# Fitting a minibinder to a bacterial PadR family regulator

How does a small helical protein grip a surface where glycines leave the backbone exposed, tyrosines present both rings and hydroxyls, and charged side chains lie nearby? That was the chemical problem posed by this site on a bacterial DNA-binding transcriptional regulator of the PadR family. All structures and binding effects described here were inferred by computation, not observed in experiments.

Target sequence: MPESSERGALTEAVFYILLSLYTAMHGYAIMQNVKDLSHGRVDLGAGTLYGAINTLLEKNWIRAIEGEEGSRRKEYEITELGKTVIQGELIRLEELIANGKRIAGGESK

Starting minibinder, 81 residues: SGEDEALLALLRRLARHPELREERFRVALELARRFFRRREYRRADRVFELVKDDPAQLRRLMDAAFEVMDEVREERARAAR

Structure prediction before any mutation:
């Protein structure tokens, strides 16, 4: 397992999947929501989404729950551990933005 | 495998035969199921790409595939006991 990549930056796909699952939803809805949040840049194939969901379940970053009444299809929802992962990513991104604006933005005074 | 590639080729040909829409769905689901069980998710993407010209069938296939995901996960959980 590439532990260094897991402790580092999240992929944009994983980031938006986790954000989508702050609201419980089934797989099709996740795919649409990720595409919408990324303004089309992350257009996951259904098979790739399946693999990502499976991995996130294995890491306990999300959990499967019962869907709507009368539905046999499970929904997914972010866990408290997954929310902690998101918070860590937000801190990392804030640092990158701050350093980027300071150095590349040309605003020193 | 060669069987997987033959089924993918069949799936492509079935797109030109609207009267075989249900057969097209069954072939697509069987391929997706095989790829999910083998964790070949990028190959499963090829299946969904081959049916995306019919959005209703794509949605139907995706719904069925996520049910298969639940089955595969439960199968693995039982085997680990």
């Amino acid at each position: 397992m590439p532990e260094s990549s897991e402790r580092g930056a999240l992929t944009e796909a994983v980031f938006y999947i986790l954000l989508s699952l702050y609201t419980a939803m089934h797989g099709y809805a996740i795919m649409q929501n990720v595409k919408d949040l990324s303004h089309g840049r992350v257009d996951l194939g259904a098979g790739t989404l399946y693999g990502a969901i499976n991995t996130l379940l294995e890491k306990n970053w999300i959990r499967a729950i019962e869907g709507e009444e009368g539905s046999r299809r499970k929904e997914y929802e972010i866990t408290e551990l997954g929310k902690t992962v998101i918070q860590g990513e937000l801190i990392r991104l804030e640092e990158l933005i701050a350093n980027g604006k300071r150095i590349a933005g040309g605003e020193s005074k | 495998s060669g069987e997987d590639e033959a089924l993918l080729a069949l799936l492509r040909r079935l797109a030109r035969h609207p009267e075989l829409r249900e057969e097209r769905f069954r072939v697509a689901l069987e391929l997706a199921r095989r790829f999910f069980r083998r964790r070949e998710y990028r190959r499963a993407d090829r299946v969904f790409e081959l049916v995306k010209d019919d959005p209703a069938q794509l949605r139907r296939l995706m719904d069925a595939a996520f049910e298969v995901m639940d089955e595969v996960r439960e199968e693995r959980a039982r085997a680990a006991r």

In the starting model, the binder's fourth helix supplied much of the interface, laying M62 against target Y28, M31 and A46, and F66 and M69 against target Y50 and its neighbours. Binder F36 and Y41 reached that same tyrosine from the second and third helices, while binder D45 met the target around G47 and T48. Each trial applied one or two swaps to the best design so far and was judged against it.

## Trial 1: R59W

Binding was modelled for the R59W variant, and the result was rough parity with the starting design. Arginine and tryptophan at this fourth-helix position both rested against target Y28, so the indole apparently added little to what arginine's long side chain already offered. The swap was not kept.

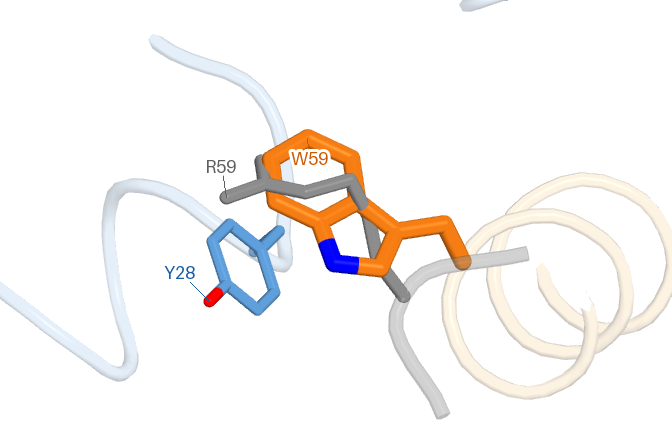
R59W beside target Y28, with the old side chain in gray, the new one in orange and the target in blue. In every panel, a dashed line is a polar contact in that particular model; the text counts only contacts that most of the models share.

## Trial 2: D45L+M69Y

After D45L+M69Y, predicted affinity was far lower. Binder D45 had hydrogen-bonded to the backbone of target G47 and T48 and to the T48 hydroxyl, which a leucine side chain cannot do. Binder M69 had fitted against target Y50, I53 and Y76. The variant could not be placed reliably, and either swap might have been responsible.

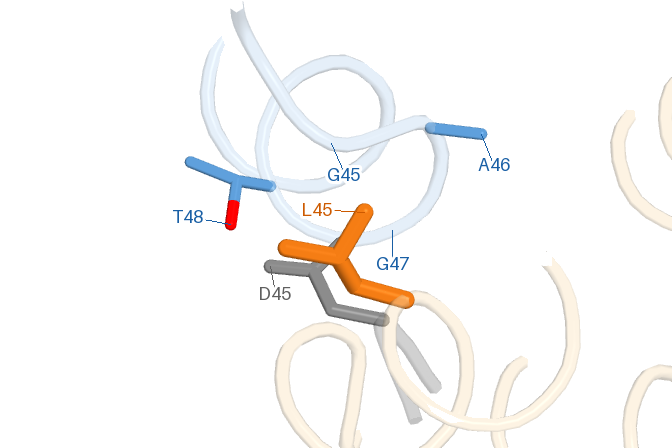
D45L laid onto the earlier design's pose, near target G45, A46, G47 and T48.

## Trial 3: M69R

As a result of M69R, computed affinity decreased. Methionine had offered a flexible, nonpolar chain to target Y50, I53 and Y76. A charge was probably costly in such surroundings, although no dependable model of the complex showed where the arginine went.

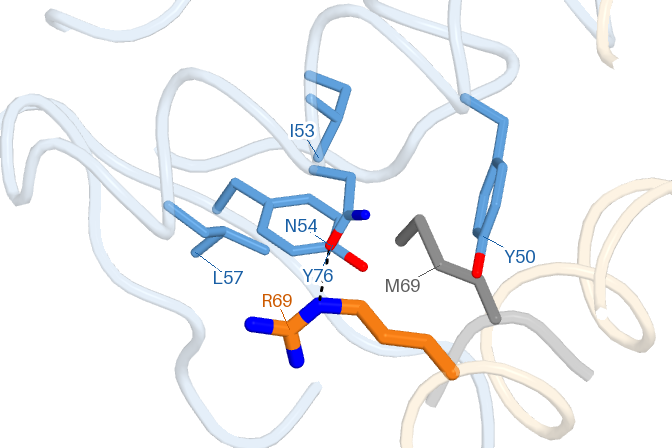
M69R with target Y50, I53, N54, L57 and Y76.

## Trial 4: D45E+R73A

For D45E+R73A, binding was expected to be much weaker than the starting design's. Glutamate kept the charge that had faced target G47 and T48 but lengthened its stalk, while alanine removed the binder side chain that had leaned on target L57. With the binding geometry uncertain, the two effects could not be separated.

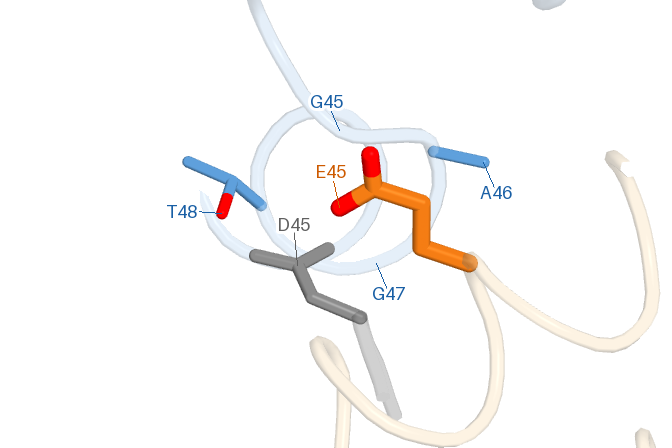
D45E near target G45, A46, G47 and T48.

## Trial 5: D70E

Modelling the binding of D70E gave a gain over the starting design. On the binder's fourth helix, aspartate had lain against target K74. Glutamate kept that contact and added a hydrogen bond to target Y76, plausibly because its extra methylene brought the carboxylate within reach. This variant became the best design so far.

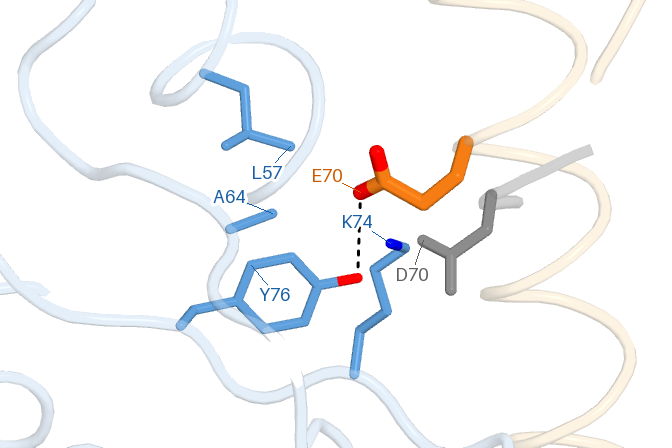
D70E among target L57, A64, K74 and Y76.

## Trial 6: Y41S+F66I

After Y41S+F66I, modelled affinity was lower. Binder Y41 had covered target Y50 and G51 and hydrogen-bonded to target N54, whereas serine only grazed the surface. Binder F66 had touched target G27, L49, Y50, I53 and Y76, while isoleucine reached just Y50 and K74. Losing both rings seemingly outweighed the gains, which included a salt bridge from binder E70 to target K74.

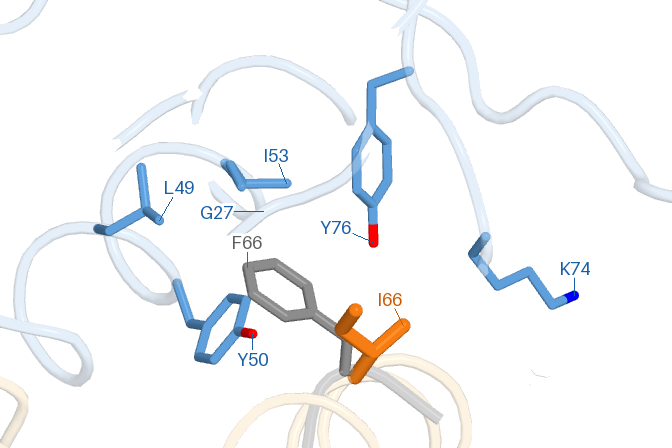
F66I with target G27, L49, Y50, I53, K74 and Y76.

## Trial 7: D45L+V68S

As a result of D45L+V68S, predicted affinity fell sharply. Binder D45 had hydrogen-bonded to the backbone of target A46, G47 and T48, whereas binder V68, on the fourth helix, had merely brushed target Y50. That made the lost carboxylate the likelier cause, but the paired swaps and an unresolved pose left the question open.

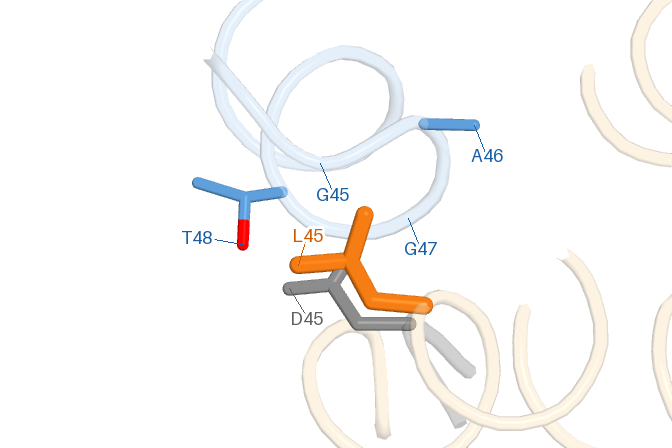
D45L superimposed on the earlier design's pose, beside target G45 through T48.

## Trial 8: R39N+A44N

For R39N+A44N, expected binding was about on par with the best design so far. The binder's loop position 39 gave up its salt bridge to target E58, and binder Y41 lost its hydrogen bond to target N54. In return, binder N44 on the third helix hydrogen-bonded to target Y50, and binder F48 gained contact with that ring. The changes may have cancelled out, and neither swap was retained.

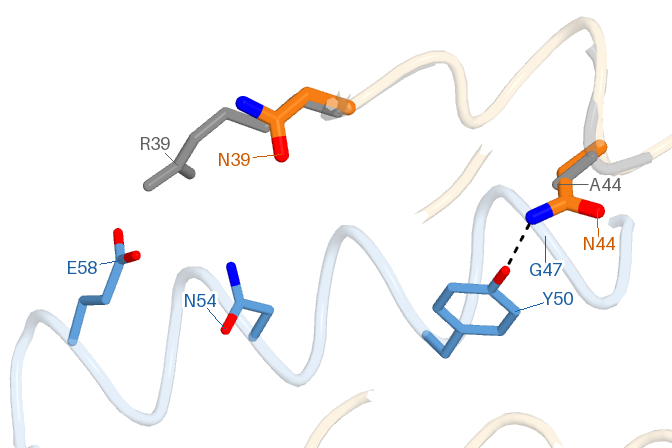
R39N+A44N with target G47, Y50, N54 and E58.

## Trial 9: F36L+R39E

Binding was computed for F36L+R39E, and the result was a large gain over the best design so far. Leucine kept phenylalanine's contact with target Y50, and binder L58 newly met target Y28. Yet binder E39 had no lasting partner, the salt bridge to target E58 vanished, and binder Y41 and M69 lost their respective links to target N54 and Y76. These contacts did not explain so large a gain, though a smaller side chain may have eased crowding around target Y50. Both swaps were carried forward with D70E.

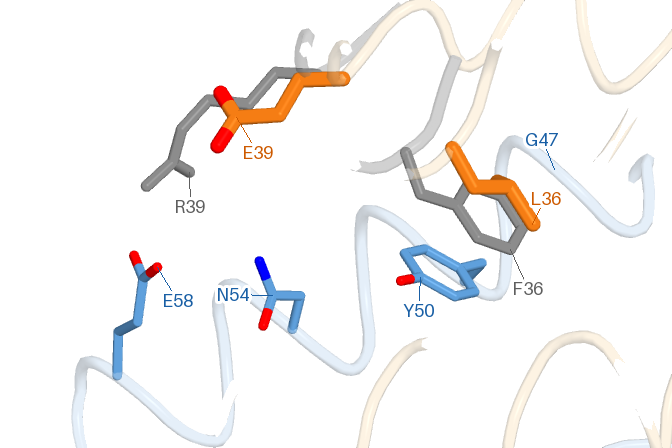
F36L+R39E with target G47, Y50, N54 and E58.

## Trial 10: L36F+E70D

After L36F+E70D, computed affinity was much lower. The restored phenylalanine only skimmed target G47, where leucine had sat against target Y50, and the shorter acid lost its hydrogen bond to target Y76. A new hydrogen bond from binder R73 to target N54 apparently did not compensate. This trial alone could not divide the cost between the swaps.

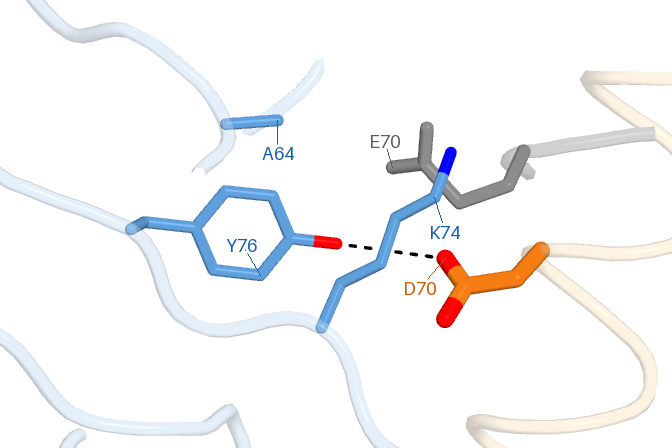
E70D near target A64, K74 and Y76.

## Trial 11: L36M+R73F

As a result of L36M+R73F, modelled affinity dropped steeply. Binder L36 had contacted target Y50, and binder R73 had contacted target L57. Both replacements were hydrophobic and might have seemed reasonable partners for those residues, but no trustworthy arrangement emerged to explain the loss.

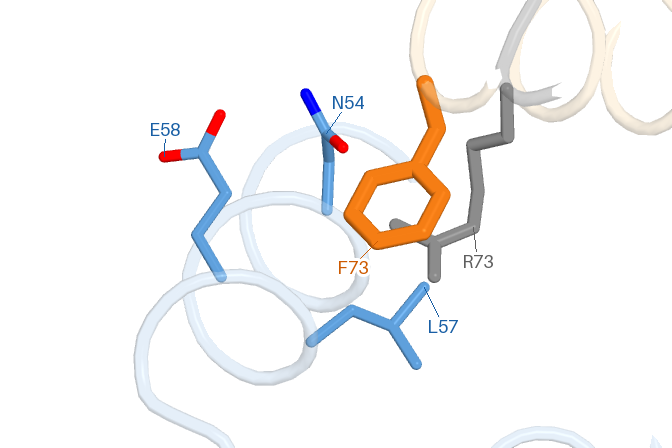
Binder swap R73F near target N54, L57 and E58.

## Trial 12: M69G

For M69G, binding was expected to roughly match the best design so far. Glycine surrendered methionine's packing against target Y50, I53 and N54 but preserved the backbone hydrogen bond to Y50. Nearby contacts shifted: binder M62 gained target G27, for example, while binder R73 left target L57. The methionine side chain thus appeared dispensable, but the swap was not adopted here.

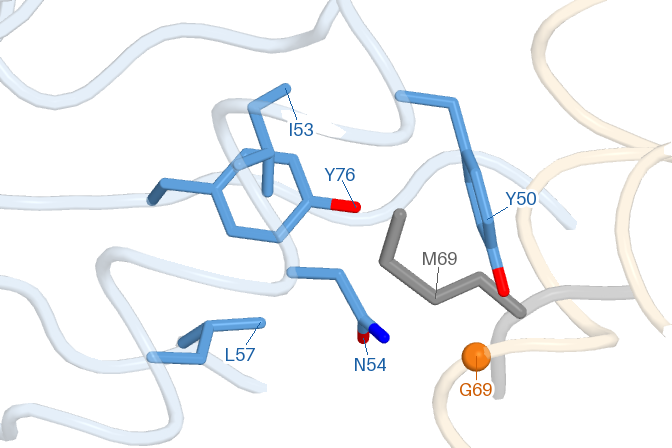
M69G with target Y50, I53, N54, L57 and Y76.

## Trial 13: E70D

Examining E70D alone gave predicted binding about level with the best design so far. Aspartate lost the hydrogen bond to target Y76 but formed a salt bridge with target K74, perhaps an even trade. Glutamate's advantage in trial 5 therefore seemed to depend on the surrounding sequence. The binder kept E70.

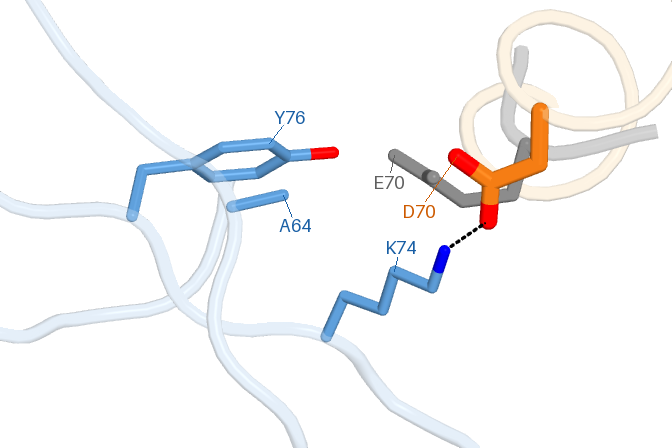
E70D beside target A64, K74 and Y76.

## Trial 14: D45H+R76K

After D45H+R76K, predicted affinity was far lower. Histidine hardly reached target G47 and made none of aspartate's hydrogen bonds to target A46, G47 and T48. On the fourth helix, binder R76 had only a glancing contact with target E58 to lose. The missing hydrogen bonds were the more plausible cause, since exposed backbone amides at the start of a helix suit a negatively charged acceptor.

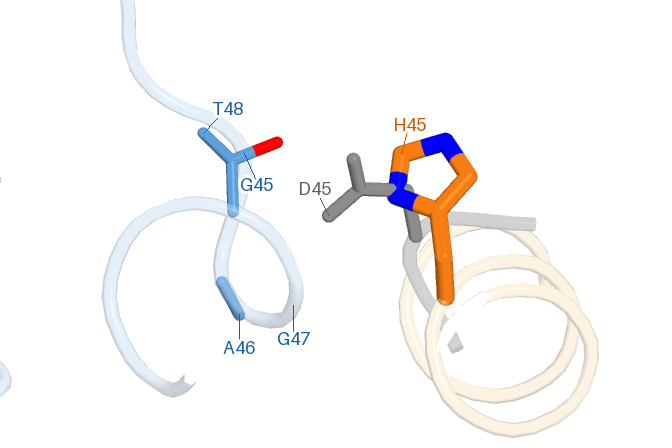
D45H facing target G45, A46, G47 and T48.

## Trial 15: F48I+R73E

As a result of F48I+R73E, computed affinity decreased greatly. On the third helix, binder F48 had laid its ring over target A46 and G47, small residues that a branched isoleucine might cover less well. Binder R73, beside target L57, was both shortened and reversed in charge. The model did not settle on a convincing complex, so neither explanation could be singled out.

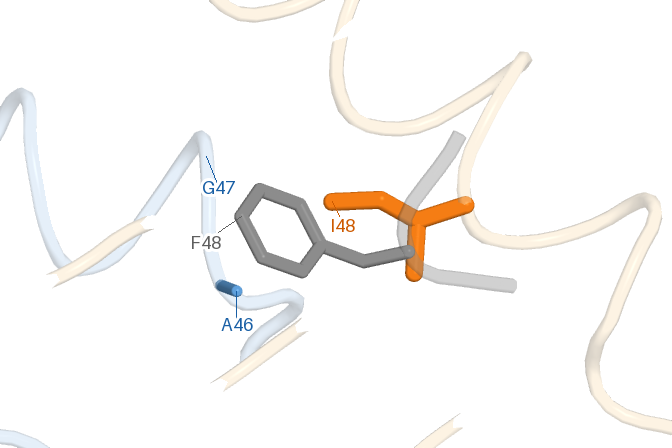
F48I next to target A46 and G47.

## Trial 16: D45F+M69Y

For D45F+M69Y, expected binding was much weaker than that of the best design so far. Phenylalanine could not replace the binder aspartate's hydrogen bonds, and tyrosine introduced a rigid ring where methionine had adapted to target Y50, I53 and N54. Lost polar bonding and crowding were both plausible, but the variant's placement was too uncertain to tell.

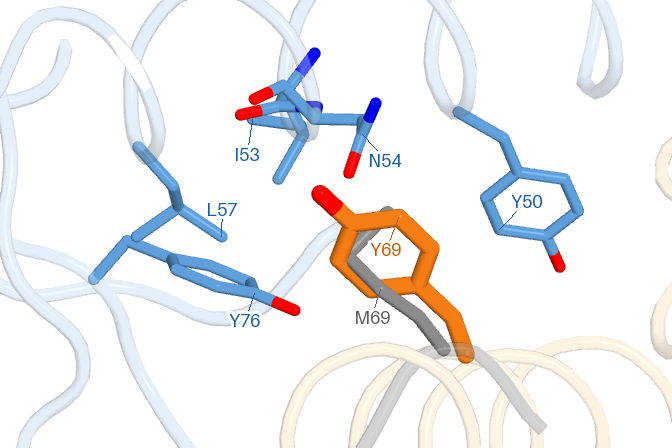
M69Y among target Y50, I53, N54, L57 and Y76.

## Trial 17: L36F

Binding was modelled for L36F alone, and the result was a large loss relative to the best design so far. Phenylalanine touched target G47 as well as Y50, and binder M69 regained target Y76, so added contacts were no guide to the outcome. The isolated swap showed that leucine was favored in this sequence, and suggested that position 36 had driven much of the change in trials 9 and 10.

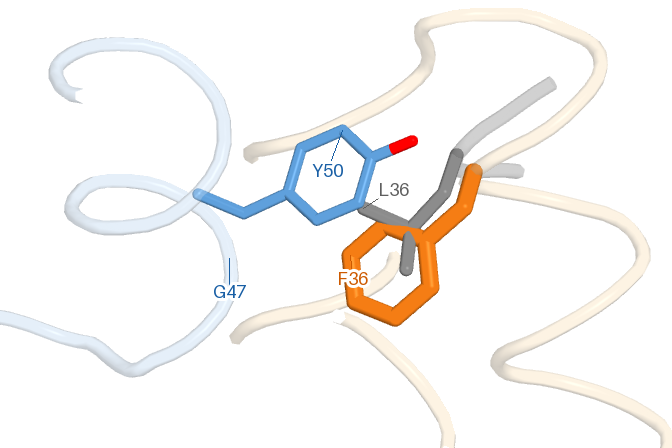
L36F beside target G47 and Y50.

## Trial 18: Y41H+D45E

After Y41H+D45E, modelled affinity was lower. Histidine stayed against target Y50 but no longer covered target G51. Glutamate still hydrogen-bonded to the backbone of target G47 and T48, yet missed the target's A46 backbone and T48 hydroxyl. Each swap preserved only part of the original fit, and either could have contributed.

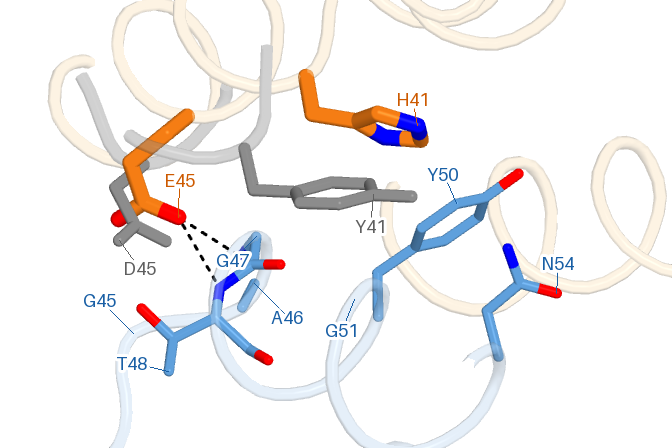
Y41H+D45E with target G45 through T48, Y50, G51 and N54.

## Trial 19: L36F+M69G

As a result of L36F+M69G, predicted affinity increased. Binder F36 lay against target Y50, G69 kept its backbone hydrogen bond to that tyrosine, and binder E70 gained hydrogen bonds to it through both backbone and side chain. Binder M62 also picked up target G27, while binder F66 lost target I53.

Separately, L36F had been strongly unfavorable and M69G about neutral. One reading was that removing methionine gave target Y50 room to settle between the binder's phenylalanine and fourth helix. Both swaps were kept.

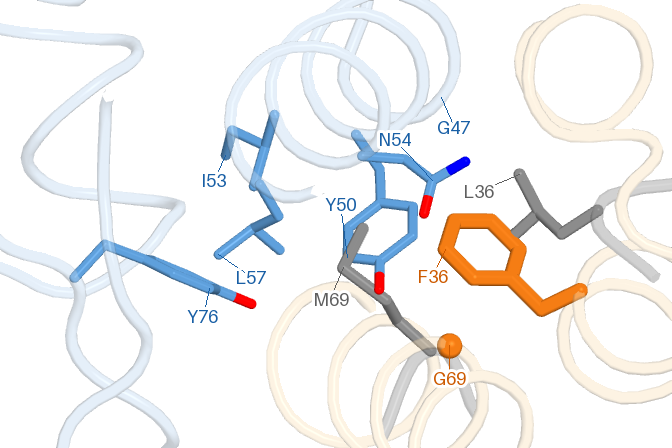
L36F+M69G with target G47, Y50, I53, N54, L57 and Y76.

## The design carrying R39E+M69G+D70E

The variant from trial 19 was the best overall, with a confidently modelled interface and predicted binding far stronger than at the start. Because binder position 36 had returned to phenylalanine, the net change was R39E+M69G+D70E.

Final sequence: SGEDEALLALLRRLARHPELREERFRVALELARRFFRREEYRRADRVFELVKDDPAQLRRLMDAAFEVGEEVREERARAAR

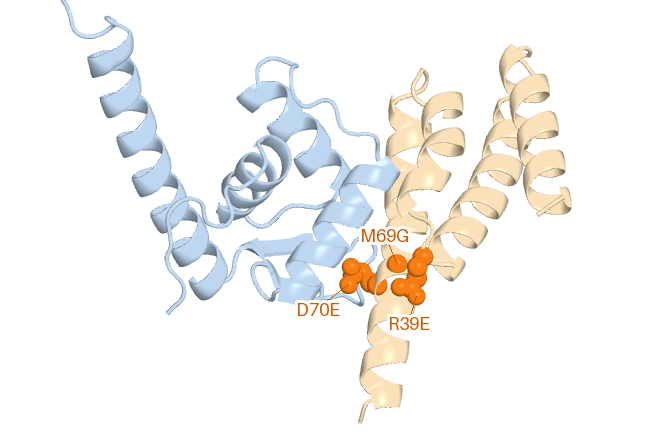
The whole final complex, with the target in pale blue, the binder in pale orange and the side chains that differ from the start as orange spheres.

## What this target wanted from a binder

The predictions favored aspartate at binder position 45, where a short carboxylate met the backbone of target A46, G47 and T48 and the T48 hydroxyl. Every variant with leucine, phenylalanine, histidine or even glutamate there fared worse, although each carried a second swap.

Around target Y50, they favored aromatic packing with room to fit. Binder Y41 and F66 supplied rings, and positions 36 and 69 were best chosen together: leucine at 36 suited methionine at 69, while phenylalanine with glycine did better still. Arginine at 69 was unfavorable alone, and tyrosine appeared only in losing pairs. Glutamate at binder position 70 reached target Y50 and Y76, though aspartate matched it in one background.

The remaining interface rested on binder F48 over target A46 and G47, binder L58, R59 and M62 around target Y28, a salt bridge from binder D63 to target R73, and the binder's own R73 against target L57. All pairs that replaced binder F48 or R73 did poorly, making both prudent to retain. Tryptophan at binder position 59 offered no predicted benefit, and the salt bridge from position 39 appeared expendable, though R39E was never tested alone. Overall, the predictions favored preserving the aspartate anchor and the aromatic contacts while avoiding excess bulk or positive charge at binder position 69.